Swapping residues in a minibinder against a sulfur-relay protein

The target is tRNA 2-thiouridine synthesizing protein D from Umboniibacter.

Target sequence: MKFSLLISCAPQLSEMHHNALSFAQAVLDSGHTLESVFFWGEGTSTALKTSVSPRDEHDAATLWRDIAALGGTDLNVCIASATRRGILNKSEAKRHDLPDATVASGFNIVGLGALIEAELSADRVVRF

Starting binder: GSEELKKEQEKKYEEYKEFFSEEELKYLSENYDEIYDGALELFEENGGKLPSFSKEEAKEFAKGLSIKEELIMFFAILFERIFNQ

Predicted starting complex, target first:
Amino acid sequence: MKFSLLISCAPQLSEMHHNALSFAQAVLDSGHTLESVFFWGEGTSTALKTSVSPRDEHDAATLWRDIAALGGTDLNVCIASATRRGILNKSEAKRHDLPDATVASGFNIVGLGALIEAELSADRVVRF
Amino acid sequence: GSEELKKEQEKKYEEYKEFFSEEELKYLSENYDEIYDGALELFEENGGKLPSFSKEEAKEFAKGLSIKEELIMFFAILFERIFNQ
């Protein structure tokens, strides 16, 4: 089956985000396809480049990148939600007089079309 | 009925406002009835289920959408979710 995920919870503030990571891994372990993960609302904080772990362990962005590498999964970040939270690609950073992008590597800033793509392509879209 | 569905659609819209750019919100506020009617018509023409696409087909389809078409598709997806829970 083809799955995509919608994630609106922040990784440091919600056990639901951990459940999303576990679900994503289970999809791949079961031989299913994880087509995309779409971060919106507070979930976009996952893709903030300057978010660092207080320990020398993997942060949420790294865990999602590992999943994406394993599954060939698109990691998509809602542009409207992201902009409101200072999560910017290079062109948006320049517009706001910032020296560099603030979106983490491996994450794509996308519009509403990517949500439509996920809904039309996946057999299941699961919300966290 | 129709009024009840429209009320449920508006409730989901408030939840999903995070997805809309300012331009999309403006277009929607000016054209809500047209978008709603277009979405309902699209949903009904497809027999209450939206077509299934390959990933590549869905990407190409979504890439070609205007603001109006994106909003119509968004609301048609909401209709499918409401009716096929």

Every structure and every effect on binding described here is predicted by computation, and none has been measured.

Step 1. Binder A58, in helix 3, rests against target E117 and S121. What does A58→N do? Prediction: it is very harmful, and the starting design remains the running best. No reliable bound structure emerges, so there are no new contacts to inspect. Perhaps the polar amide cannot find hydrogen-bond partners to make up for being buried.

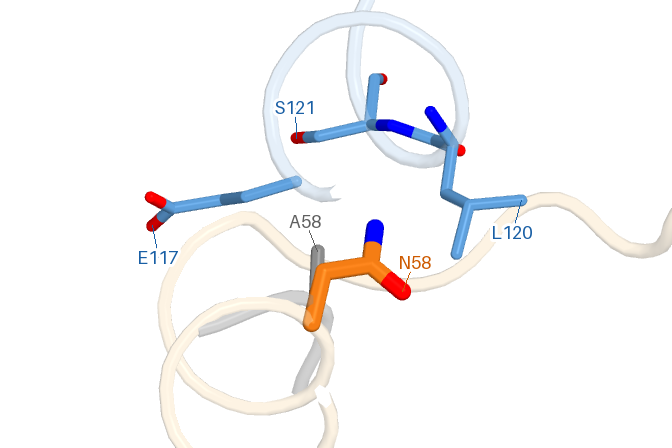
A58→N beside target E117, L120 and S121, with the old side chain gray, the new one orange and target residues blue, as in all the close-ups. Each close-up shows one of several predicted models, with close polar atoms joined by dashes; the text follows the consensus of the predictions, so the two can differ.

Step 2. Binder E18, in helix 1, lies against target W40 and G41, hydrogen-bonds to S81 and R84, and forms salt bridges with R84 and R85. How does E18→N fare together with A58→V, at the contact with target E117 and S121? Prediction: the pair is far inferior by the score and is dropped. The binder cannot be placed with confidence. Asparagine lacks the charge to pair with the arginines, and branched valine suits a helix less well than alanine, so either could be responsible.

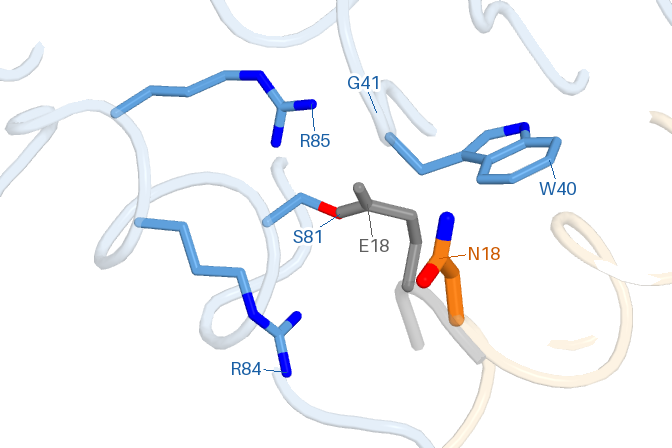
E18→N, overlaid on the earlier pose, with target W40, G41, S81, R84 and R85.

Step 3. Binder K55, in helix 3, forms a salt bridge with target D74 and hydrogen bonds with E35 and S121. What if K55→Y accompanies E18→M, at the site facing target R84 and R85? Prediction: the modelled affinity decreases sharply, and neither swap is kept. The complex is too uncertain to read. Both swaps remove a charge that had an opposite partner, which plausibly costs more than the added nonpolar surface repays.

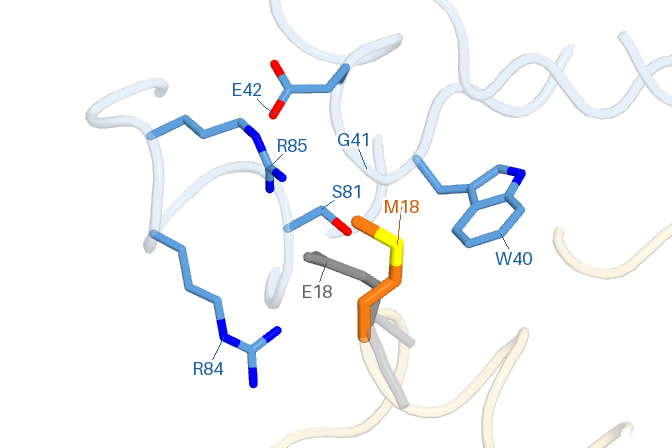
E18→M, superimposed on the earlier pose, with target W40, G41, E42, S81, R84 and R85.

Step 4. Binder F19 nestles against target F38, W40 and L115, while binder K59 leans on target E117. What follows from F19→N with K59→F? Prediction: the combination is very harmful and is discarded. No dependable binding mode is found. A small amide seems a poor match for that hydrophobic patch, though the loss of a positive charge beside E117 may also count.

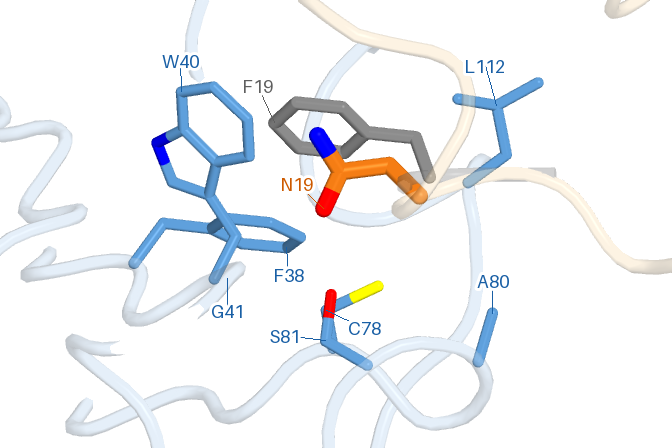
F19→N, set on the earlier pose, with target F38, W40, G41, C78, A80, S81 and L112.

Step 5. The side chain of binder E18 reaches target W40, G41, S81, R84 and R85. What happens when E18→G removes it? Prediction: the variant is plainly inferior by the score, so E18 stays. The backbone at 18 still hydrogen-bonds to target S81 and R84, but its packing and salt bridges vanish. Binder E22 now pairs with target R84, and binder Y16 packs against target R127, apparently without making up the loss. Glycine may also loosen the helix.

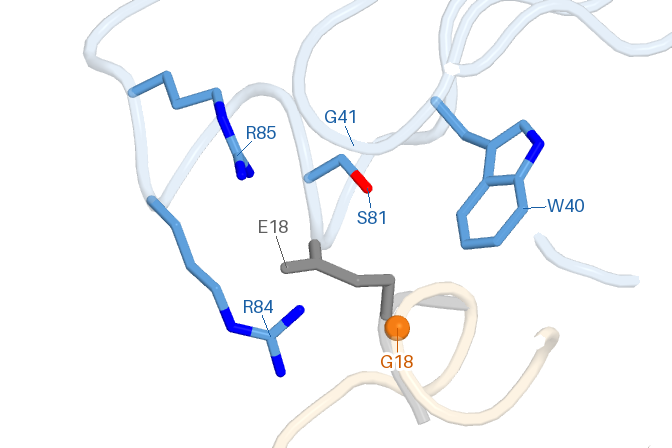
E18→G with target W40, G41, S81, R84 and R85.

Step 6. Binder P51, in a loop, only grazes target L120, whereas binder M73, in helix 4, covers target I116 and L120. What is the effect of P51→A with M73→A? Prediction: the pair is about harmless, and the running best is unchanged. A51 remains marginal, and A73 touches only target I116. Binder K55 loses its contacts with target E35 and S121, while binder F61 gains one with target I116. Neighbouring side chains may be covering for the missing methionine.

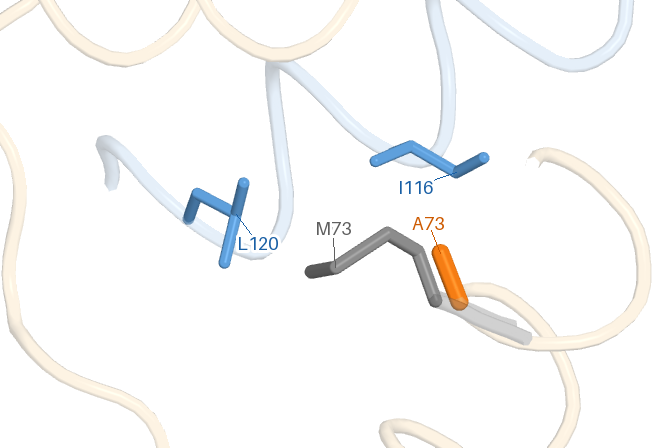
M73→A with target I116 and L120.

Step 7. Binder S54, in the loop before helix 3, brushes target K2 and S121, and binder A58 sits against target E117 and S121. Where do S54→G and A58→F take the design? Prediction: the computed affinity decreases steeply, and both are set aside. There is no trustworthy model of the complex. Glycine could destabilize the start of the helix, or the ring could sit badly in this context, and the pair cannot tell us which.

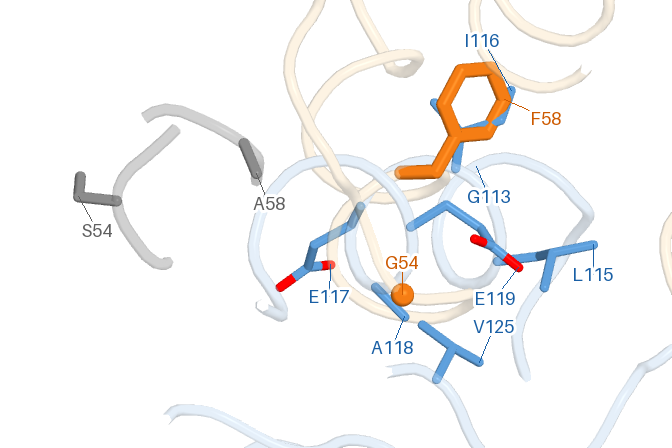
A58→F and S54→G, overlaid on the earlier pose, with target G113, L115, I116, E117, A118, E119 and V125.

Step 8. Binder A58 and K59 both touch target E117, and A58 also meets S121. What about A58→Y with K59→R? Prediction: the variant is roughly level by the score and does not replace the running best. Y58 spreads over target I116, E117 and L120, and R59 forms a salt bridge with E117. Meanwhile binder F53, F61 and A62 lose contacts with target K2, L120 and G113, respectively, so gains and losses may cancel. A large ring can evidently fit at 58, and size alone does not explain the earlier results there.

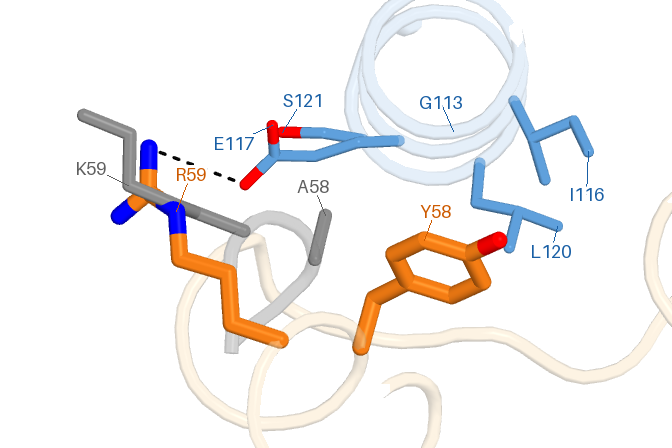
A58→Y and K59→R with target G113, I116, E117, L120 and S121.

Step 9. Binder K12 has no lasting contact with the target. Binder F20, in the loop after helix 1, touches target L112 and hydrogen-bonds through its backbone to R84. How do K12→Q and F20→L perform? Prediction: together they are helpful, and this becomes the running best. Q12 makes no steady contact either, and L20 keeps the same partners, so the contacts do not explain the gain. Leucine may fit L112 more comfortably, but neither swap can be credited alone.

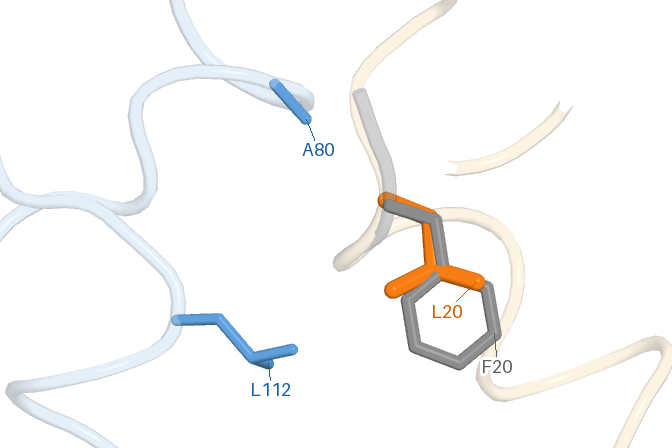
F20→L with target A80 and L112.

Step 10. Binder L20 now holds the contact with target L112 and the backbone bond to R84. What does L20→R do? Prediction: the expected affinity decreases greatly, and leucine is retained. The backbone bond survives, but the packing against L112 disappears. This single swap suggests that position 20 needs a hydrophobic side chain, and a positive charge near target R84 may add to the penalty.

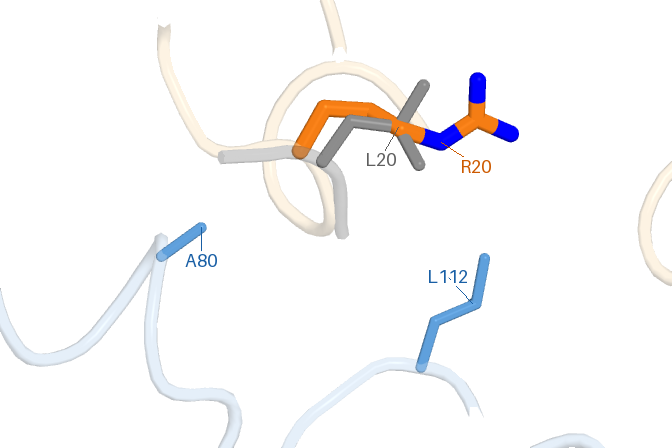
L20→R with target A80 and L112.

Step 11. In the running best, binder A62 lies against target G113, and binder E70, in helix 4, against target I116. What comes of A62→D with E70→R? Prediction: the pair is very harmful and is not carried forward. D62 still meets G113, R70 touches target L112 instead of I116, and binder L65 loses I116 too. Likely costs are the thinner cover over I116 and a carboxylate pressed against a glycine, which has no charge to balance it.

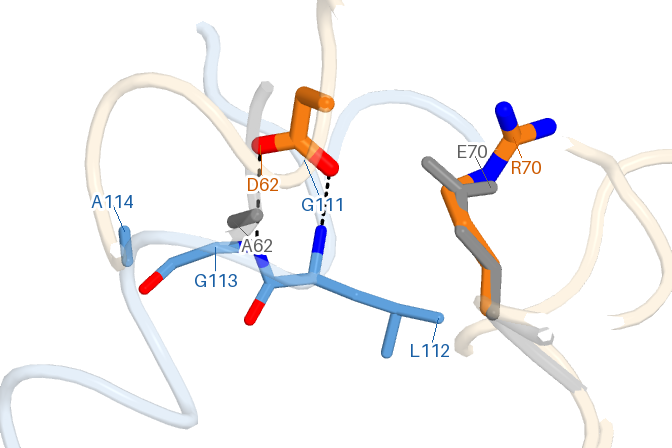
A62→D and E70→R, with the old binder laid onto the new pose, beside target G111, L112, G113 and A114.

Step 12. Binder A62 still faces target G113. How does A62→S fare by itself? Prediction: it is essentially harmless, and the running best keeps its alanine. Serine touches both G113 and I116 on the target. A small, uncharged side chain seems sufficient here, with no evident benefit from the hydroxyl.

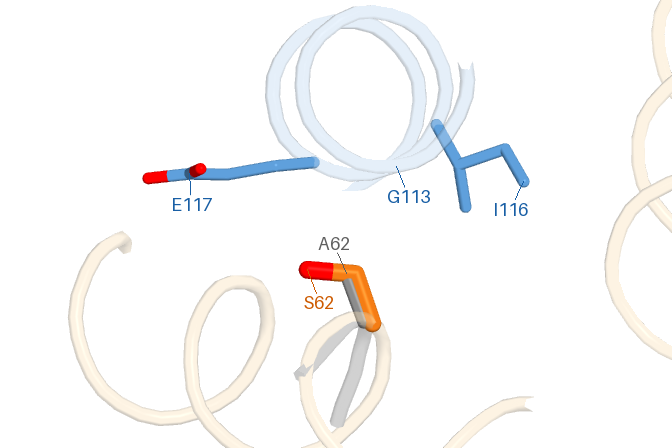
A62→S with target G113, I116 and E117.

Step 13. Binder E18 currently touches target W40, G41, S81 and R84 and pairs with R85, while binder F74 lies against target L112 and L115. What do E18→Y and F74→L bring? Prediction: the variant is clearly inferior by the score and is dropped. Y18 keeps W40 and a backbone bond to S81 but has no salt bridge, L74 no longer reaches L115, and binder L20 loses its bond to target R84. Binder Y16 gains target L6 and L115, and binder A62 gains target E117, which apparently falls short of compensating.

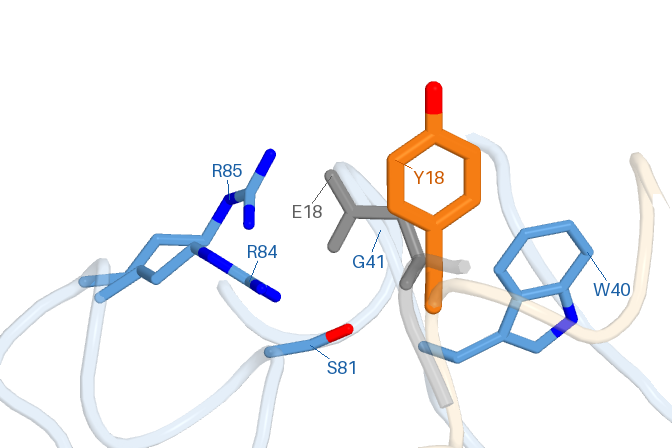
E18→Y with target W40, G41, S81, R84 and R85.

Step 14. Binder L71, in helix 4, makes only glancing contact with target L112. What happens when L71→Y is combined with E18→D, which shortens the acid paired with target R85? Prediction: the modelled affinity decreases heavily, and the running best stands. The binder takes up no convincing position. Tyrosine might disturb the binder's own helix packing, but this step alone cannot separate the two swaps.

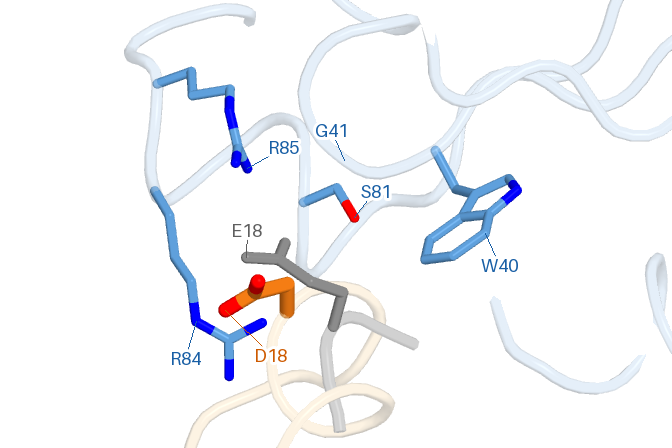
E18→D, superimposed on the earlier pose, with target W40, G41, S81, R84 and R85.

Step 15. Binder S52, in a loop, scarcely reaches target L120. What if S52→K accompanies E18→D, at the site by target S81 and R85? Prediction: this pair is superior by the score and becomes the running best. D18 keeps the hydrogen bonds to target S81 and R84 and forms salt bridges with both R84 and R85. K52 hydrogen-bonds to the backbone of target E119 and A122. Binder P51 settles against target L120, although binder E80 comes near the like charge of target E119. Either swap may supply the gain, and since aspartate is accommodated here, L71→Y is the likelier culprit in step 14.

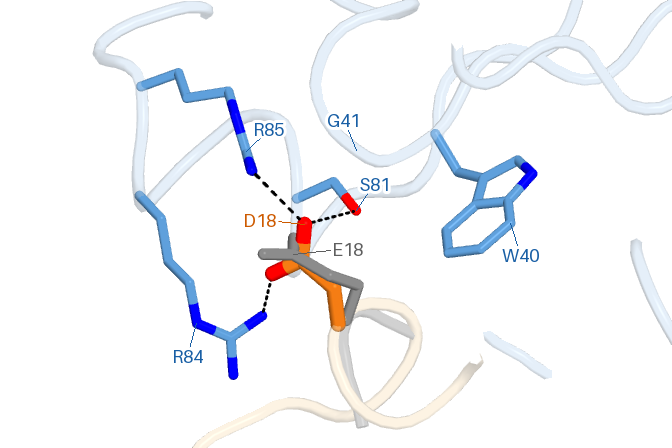
E18→D with target W40, G41, S81, R84 and R85.

Step 16. Binder F19 sits against target F38, W40, C78 and L115. What does F19→M do? Prediction: the computed affinity increases, and the swap joins the running best. M19 gives up C78 but keeps the other partners. Binder D18 gains a hydrogen bond to the backbone of target G41, and binder A62 and I77 gain packing with target I116 and L115, respectively. Flexible methionine probably satisfies the hydrophobic patch while letting the rest of the binder seat more closely.

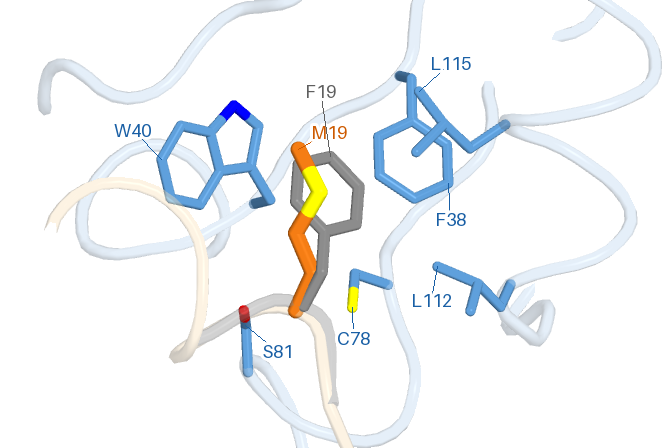
F19→M with target F38, W40, C78, S81, L112 and L115.

The best design overall carries K12→Q, E18→D, F19→M, F20→L and S52→K. It is far superior to the start by the score, and its interface is predicted with confidence.

Final binder: GSEELKKEQEKQYEEYKDMLSEEELKYLSENYDEIYDGALELFEENGGKLPKFSKEEAKEFAKGLSIKEELIMFFAILFERIFNQ

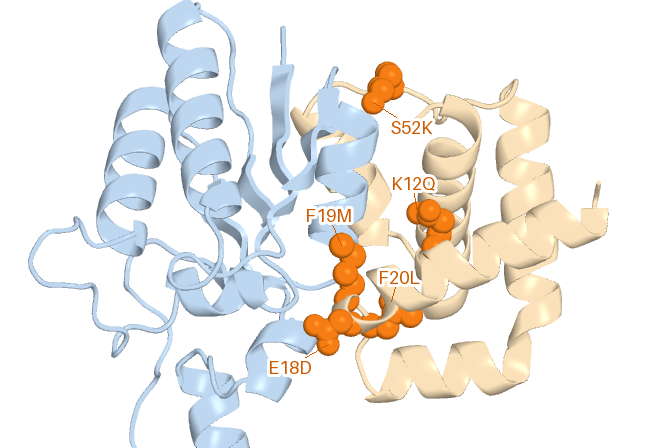
The whole final complex, with the target pale blue, the binder pale orange and the side chains that differ from the start as orange spheres.

What does this target want from a binder? The predictions favor an acid at binder position 18, aspartate in the best design, to meet target S81, R84 and R85. They favor hydrophobic residues beside it: methionine over phenylalanine at 19, against target F38, W40 and L115, and leucine at 20, against target L112.

Along the target helix from L112 to S121, the favored design provides a mostly nonpolar cover through binder F53, F61, L65, M73, F74 and I77, though M73 appears dispensable. Alanine serves at 58, and alanine or serine at 62. At the edge, binder K52 reaches the target backbone at E119 and A122, and binder K55 pairs with target D74.

The predictions argue against glycine at 18, arginine at 20 and asparagine at 58, each tested alone. With less certainty, because the swaps came in pairs, they also discourage other uncharged residues at 18, asparagine at 19, tyrosine at 55 or 71, and aspartate at 62 combined with arginine at 70.